The target was a MerR family DNA-binding transcriptional regulator from Actinomycetes.

Target sequence: MTGLLSIGEFATVTHLSVKTLRHYHEAGLLTPERVDPHSGYRYYSADQIPTAQVIRRFRDLDMPVPEVRRLLAADVGDRGALIADHLALLQRRLAATSEAVGTLQRLLEPAPRPLDVVYRHEPAAG

Starting nanobody, numbered sequentially along the chain: QVQLVESGGGLVQPGGSLRLSCAASGFTFSSYLMNWYRQVPGQGLEWVTSILSGGLTFYADSVKGRFTVSRDNPKSTVSLQMNSLKPEDTGVYYCMANKLLVPGSGHWGQGTQVTVSS

Computed backbone of the complex, before any changes:
Amino acid sequence: MTGLLSIGEFATVTHLSVKTLRHYHEAGLLTPERVDPHSGYRYYSADQIPTAQVIRRFRDLDMPVPEVRRLLAADVGDRGALIADHLALLQRRLAATSEAVGTLQRLLEPAPRPLDVVYRHEPAAG
Amino acid sequence: QVQLVESGGGLVQPGGSLRLSCAASGFTFSSYLMNWYRQVPGQGLEWVTSILSGGLTFYADSVKGRFTVSRDNPKSTVSLQMNSLKPEDTGVYYCMANKLLVPGSGHWGQGTQVTVSS
């Protein structure tokens, strides 16, 4: 507890950037244990490392910062619905991406395909 | 009123295994993130692993693949299975419980000694 971490030290141990940590503070997602009232410099505690790791995991799944904040603030019983909402969003994006891939594939020149041509043999003269 | 009591520490040879346990009381266990930390003598406190009440787990890079955290919400226990132990895993292991958006909300156990030595 007495061993507060500078924002740089905390960034290192959590694998987050200083810029990201400032953004999380401003967004109310991860608040430093102490902010120096004179300099404004941010200090974190080791107690906060788990919270940072949980946040990072959901951010890696493309969950927007406001939604992560809602998820972490929610009661355990409500978290499932929030996760399901994000899953549905990702599924919609997957479907849209699949459609876009199909469109691009069709726009790439279709390979020339010989038509089935019925050749007429010339009847024997006769 | 809040208590976290670790157990299962001991002396083990490199490559060995230990299973730590943490028994919790005095709070609504299922509402808390459960965490393991360790302290190497003469060094700072290092976060090891965390587990959400729904079972989602998080690991420090140094223990991934070797350690497995689990929890039993009805029994209010969290466990740490430690395999392929190395001398650098030596330290006092602490169980900690916190609420995610509440800075300083941590409740800490007394710790259990793990020594990995030939």

All complexes were modelled and all binding outcomes predicted from them; nothing was measured.

Trial 1 gave the binder asparagine in place of Leu52, leucine in place of Phe58 and methionine in place of Leu100. In CDR2, Leu52 had grazed target Arg79 and Phe58 had rested on target Val54 and Arg57; in CDR3, Leu100 had met target Thr51 and Leu72. The mutations sharply lowered predicted affinity relative to the starting design, which remained the reference. No reliable pose emerged. Lost hydrophobic packing was a plausible cause, but no single mutation could be blamed.

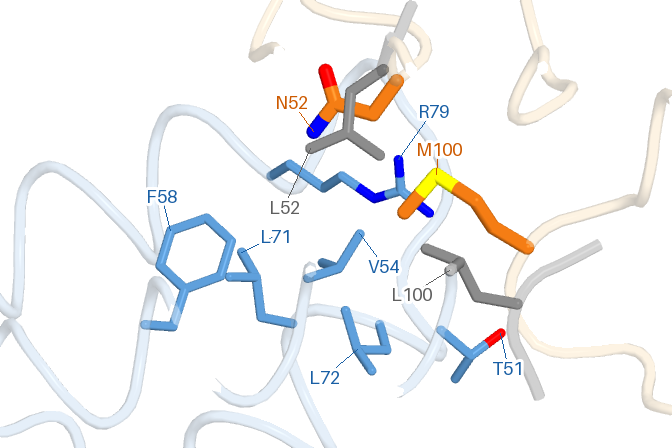
Methionine in place of Leu100 and asparagine in place of Leu52, overlaid on the earlier pose, with old side chains gray, new ones orange, and target Thr51, Val54, Phe58, Leu71, Leu72 and Arg79 blue. Only one of the repeated predictions is pictured each time, with dashes for its possible hydrogen bonds; the discussion ignores those that don't recur across predictions.

Trial 2 altered the binder with threonine in place of Ser30, a CDR1 residue without lasting contact, and isoleucine in place of Ser50, a CDR2 residue that had brushed target Pro50. Its predicted grip loosened. Ile50 lay against target Val54, and the binder's Leu100 backbone gained a hydrogen bond to target Thr51, so the contacts did not explain the loss.

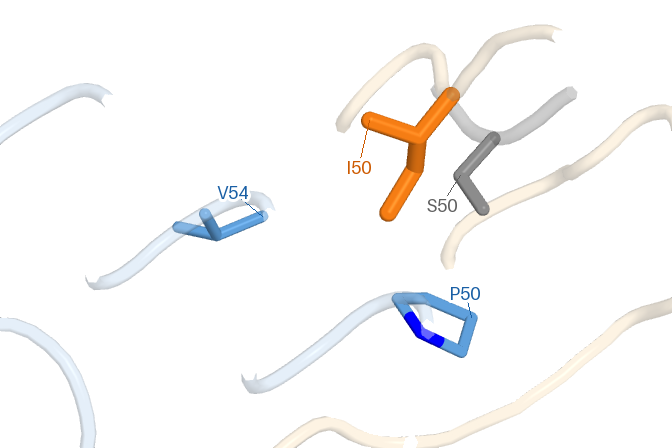
Isoleucine in place of Ser50, with target Pro50 and Val54.

Trial 3 put phenylalanine in place of Leu33 in CDR1 and tryptophan in place of binder Phe58. Leu33 had covered target Pro50 and Val54, and Phe58 target Val54 and Arg57. The computed verdict was a badly impaired binder. It could not be placed with confidence, perhaps because one or both larger rings crowded the target helix.

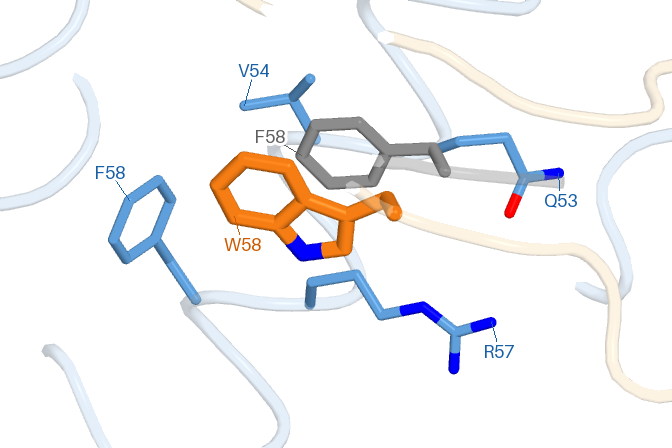
Tryptophan in place of binder Phe58, with target Gln53, Val54, Arg57 and Phe58.

Trial 4 introduced aspartate in place of Asn35 in CDR1, leucine in place of binder Phe58 and serine in place of Asn98 in CDR3. The first had touched target Pro50, the second target Val54 and Arg57, and the third, faintly, target Asp47 and Thr51. This binder was predicted to engage far less tightly than the reference. It had no dependable pose. A new negative charge near target Asp47 may have hurt, as may the missing aromatic ring.

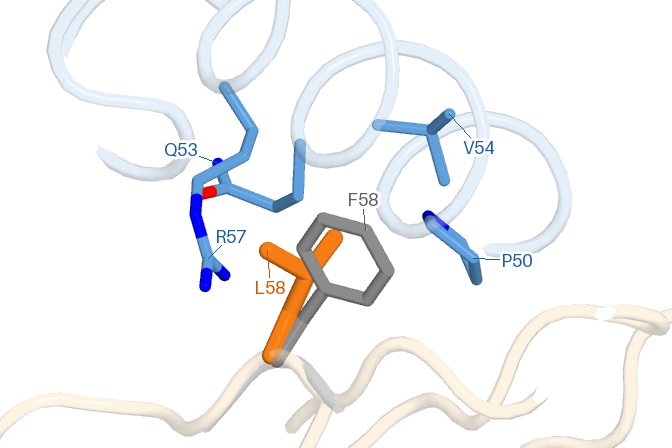
Leucine in place of binder Phe58, overlaid on the earlier pose, with target Pro50, Gln53, Val54 and Arg57.

Trial 5 combined glutamate in place of Ser30, proline in place of Ser53 in CDR2 and asparagine in place of Gly106 in CDR3. Only Ser53 had reached the target, skimming its Val76 and Arg79. The variant was flagged for a predicted affinity loss. Glu30 grazed target Val76, Pro53 leaned on it, and Asn106 hydrogen-bonded to target Asp47. Added contacts did not account for the decline; introducing proline or removing glycine might have strained a loop.

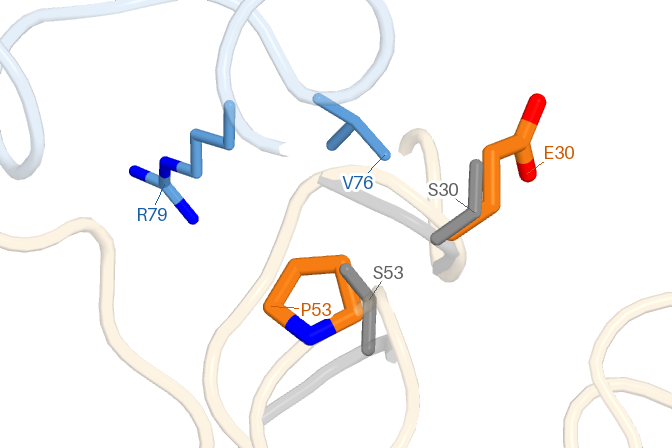
Proline in place of Ser53 and glutamate in place of Ser30, with target Val76 and Arg79.

Trial 6 paired glutamate in place of the unengaged Ser30 with glycine in place of Ser53, which had lightly met target Val76 and Arg79. The pair raised predicted affinity, and the variant became the reference. Glu30 again grazed target Val76, while Gly53 made no stable contact. Contacts offered little explanation, though glycine may have let CDR2 relax. Since Glu30 was shared with trial 5, that earlier loss probably involved Pro53 or Asn106.

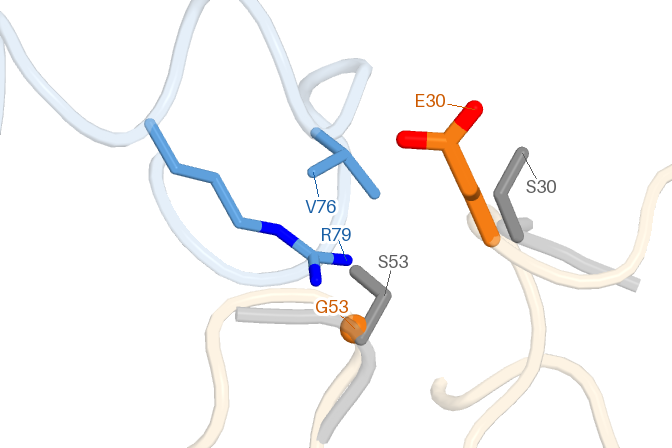
Glycine in place of Ser53 and glutamate in place of Ser30, with target Val76 and Arg79.

Trial 7 altered CDR2 with phenylalanine in place of Leu56, which had lain against target Phe58. The binder's modelled grip tightened, and the mutation was carried forward. Phe56 reached target Ile83, binder Phe58 now met target Phe58, and the binder's Tyr59 backbone hydrogen-bonded to target Arg57. The longer, flat side chain probably fitted this hydrophobic patch better and helped seat the neighbouring residues.

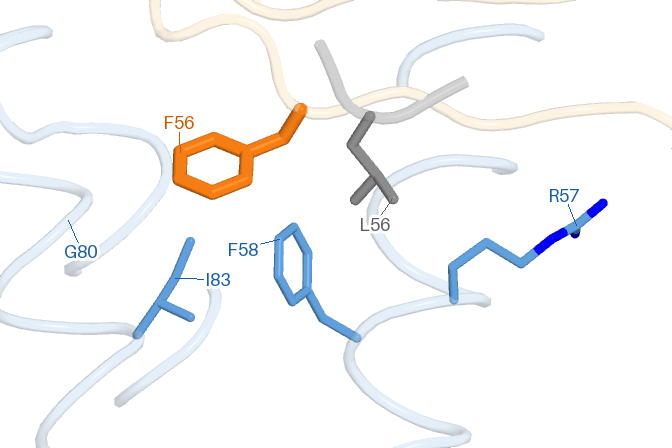
Phenylalanine in place of Leu56, with target Arg57, Phe58, Gly80 and Ile83.

Trial 8 put methionine in place of Leu33, valine in place of Leu100 and serine in place of Gly104 in CDR3. Leu33 had contacted target Pro50 and Val54, Leu100 target Thr51 and Leu72, and Gly104, marginally, target Glu33 and Asp47. The computed verdict was an improved binder, and all three mutations entered the reference. Met33 covered target Pro50 and Thr51. Val100 kept the packing against target Leu72 and a backbone hydrogen bond to target Thr51. Ser104 hydrogen-bonded to target Glu33 through both backbone and side chain. A hydroxyl suits a carboxylate, but the repacking could equally have supplied the gain.

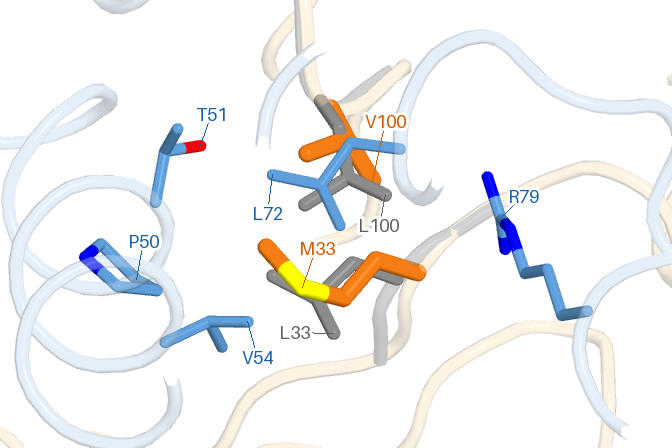
Valine in place of Leu100 and methionine in place of Leu33, with target Pro50, Thr51, Val54, Leu72 and Arg79.

Trial 9 tested tryptophan in place of Phe56, which by then sat on target Arg79, Gly80 and Ile83. This binder was expected to engage about as tightly as the reference, so Phe56 stayed. Trp56 spanned target Phe58, Leu71, Arg79 and Ile83. The patch apparently had room for a larger ring without rewarding it.

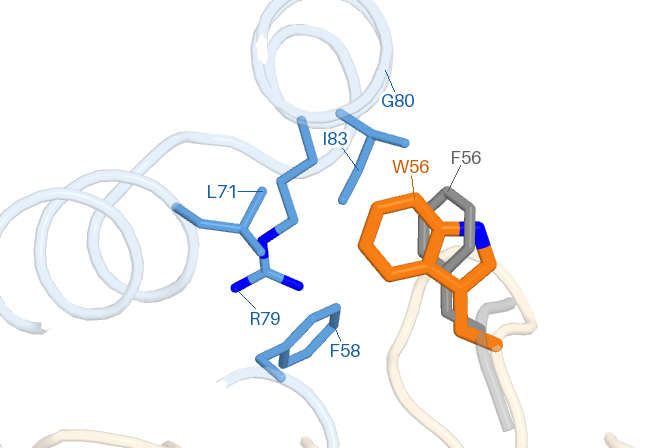
Tryptophan in place of Phe56, with target Phe58, Leu71, Arg79, Gly80 and Ile83.

Trial 10 put lysine in place of Ser50, which had only just reached target Pro50 and Val54. It was flagged for a large predicted affinity loss. Modelling found no convincing pose. A long, charged side chain probably had neither room nor a partner against this nonpolar surface.

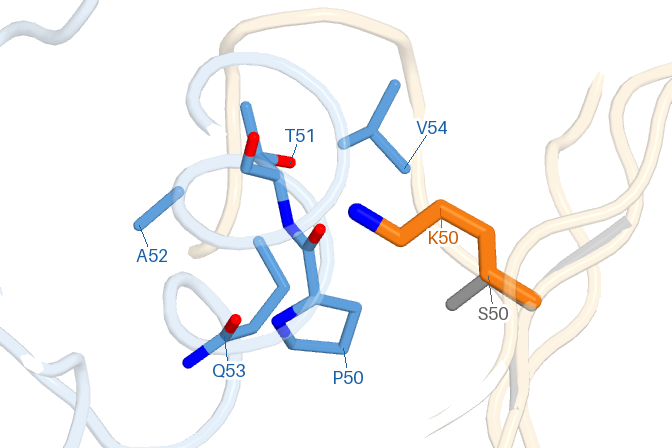
Lysine in place of Ser50, overlaid on the earlier pose, with target Pro50, Thr51, Ala52, Gln53 and Val54.

Trial 11 introduced lysine in place of Asn35, which had rested against target Pro50. The mutation greatly lowered computed affinity. The binder's placement became uncertain, plausibly because a charge had to be buried in a space that suited a short, neutral amide.

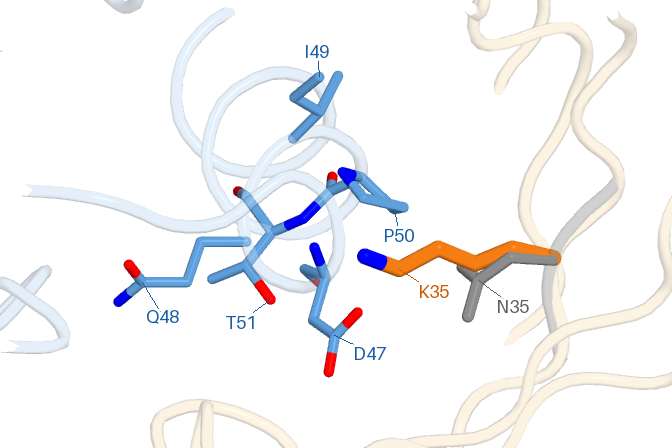
Lysine in place of Asn35, overlaid on the earlier pose, with target Asp47, Gln48, Ile49, Pro50 and Thr51.

Trial 12 altered the binder with asparagine in place of both Phe58 and Ser104. The ring had covered target Val54, Arg57 and Phe58, and the serine had bonded to target Glu33. The predicted grip slackened. Asn58 hydrogen-bonded to target Arg57 and the backbone of target Gln53, while Asn104 touched target Glu33 without bonding. Binder Trp47 and Tyr59 lost their hold on target Arg57. The new polar bonds seemingly could not repay the lost packing and bonds, though the two mutations were not separated.

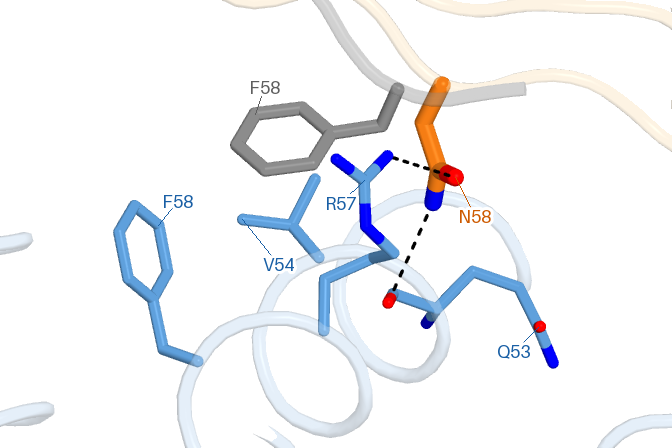
Asparagine in place of binder Phe58, with target Gln53, Val54, Arg57 and Phe58.

Trial 13 combined valine in place of Asn35, glutamate in place of Tyr59 in CDR2 and histidine in place of Ser104. Their respective target partners had been Pro50, Arg57 and Glu33. The modelled verdict was a severely impaired binder. All three partners were retained, and binder Asn98 gained a hydrogen bond to the backbone of target Asp47, although His104 lacked serine's backbone bond. These modest differences did not explain so large a drop.

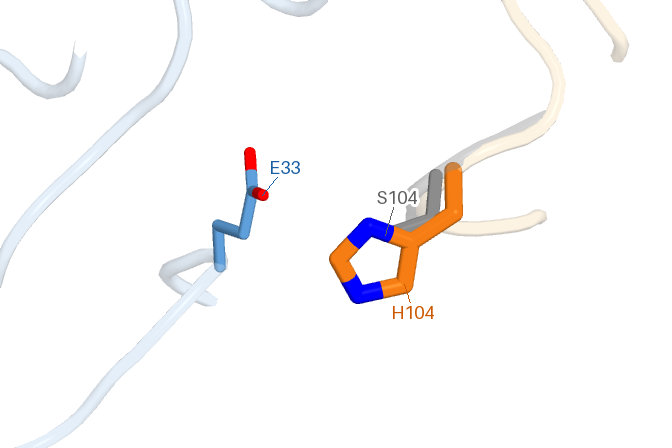
Histidine in place of Ser104, with target Glu33.

Trial 14 tested tryptophan in place of Val100, which had touched target Leu72 and bonded through its backbone to target Thr51. This binder was predicted to engage much less tightly than the reference. Trp100 kept both interactions and reached target Val54 and Arg79, but binder Asn98 lost its hydrogen bond to target Thr51. The bulky indole may have pushed CDR3 out of its preferred fit.

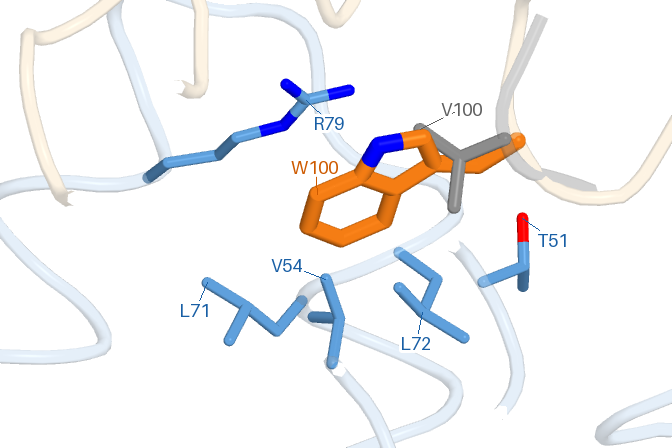
Tryptophan in place of Val100, with target Thr51, Val54, Leu71, Leu72 and Arg79.

Trial 15 put valine in place of Ser50, tyrosine in place of Met96 in CDR3 and valine in place of Gly106. Met96 had pressed against target Asp47 and Pro50, whereas Ser50 had merely brushed target Pro50 and Val54, and Gly106 target Asp47. The set was flagged for a steep predicted affinity loss. No trustworthy pose was found. Each mutation added bulk near the same target helix, so crowding was a likely cause.

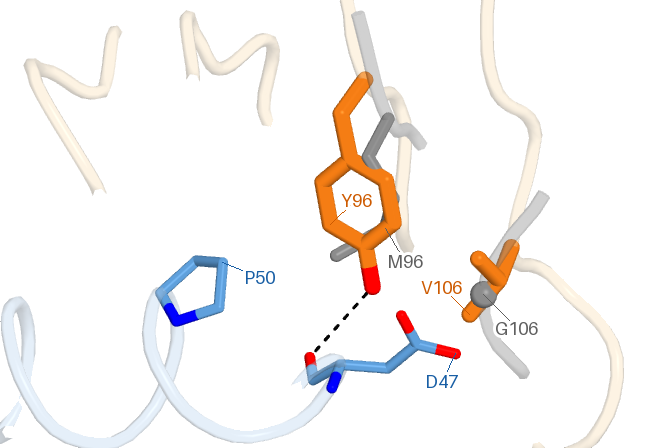
Tyrosine in place of Met96 and valine in place of Gly106, with target Asp47 and Pro50.

The best design was the reference set in trial 8, predicted to bind far better than the start and with a confidently modelled interface. It carried Glu30, Met33, Gly53, Phe56, Val100 and Ser104.

Final sequence: QVQLVESGGGLVQPGGSLRLSCAASGFTFESYMMNWYRQVPGQGLEWVTSILGGGFTFYADSVKGRFTVSRDNPKSTVSLQMNSLKPEDTGVYYCMANKVLVPSSGHWGQGTQVTVSS

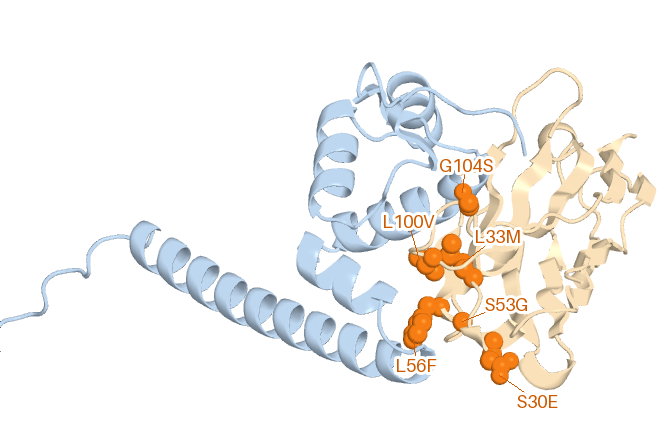
The final complex, with the target pale blue, the binder pale orange and side chains that differ from the start as orange spheres.

The predictions favored a snug, uncharged surface over the target helix from Ala46 to Phe58. Binder Met33, Asn35 and Met96, with framework Tyr37 and Trp47, surrounded target Pro50, while framework Trp108 hydrogen-bonded to target Asp47. In CDR2 they favored aromatic rings: phenylalanine or tryptophan at 56 against target Ile83, and phenylalanine at 58 against target Val54, Arg57 and Phe58. In CDR3 they favored compact valine at 100 and leucine at 101 beside target Leu72, hydrogen bonds from Asn98 and the Val100 backbone to target Thr51, and serine at 104 facing target Glu33. Only the gain from Phe56 was isolated; the other retained mutations arrived in groups.

The predictions disfavored lysine at binder positions 35 and 50 and tryptophan at 100. Every variant that enlarged Ser50 or replaced Asn35, Phe58 or Gly106 of the binder also fared worse, although most carried other mutations too. Extra contacts alone were a poor guide to predicted affinity.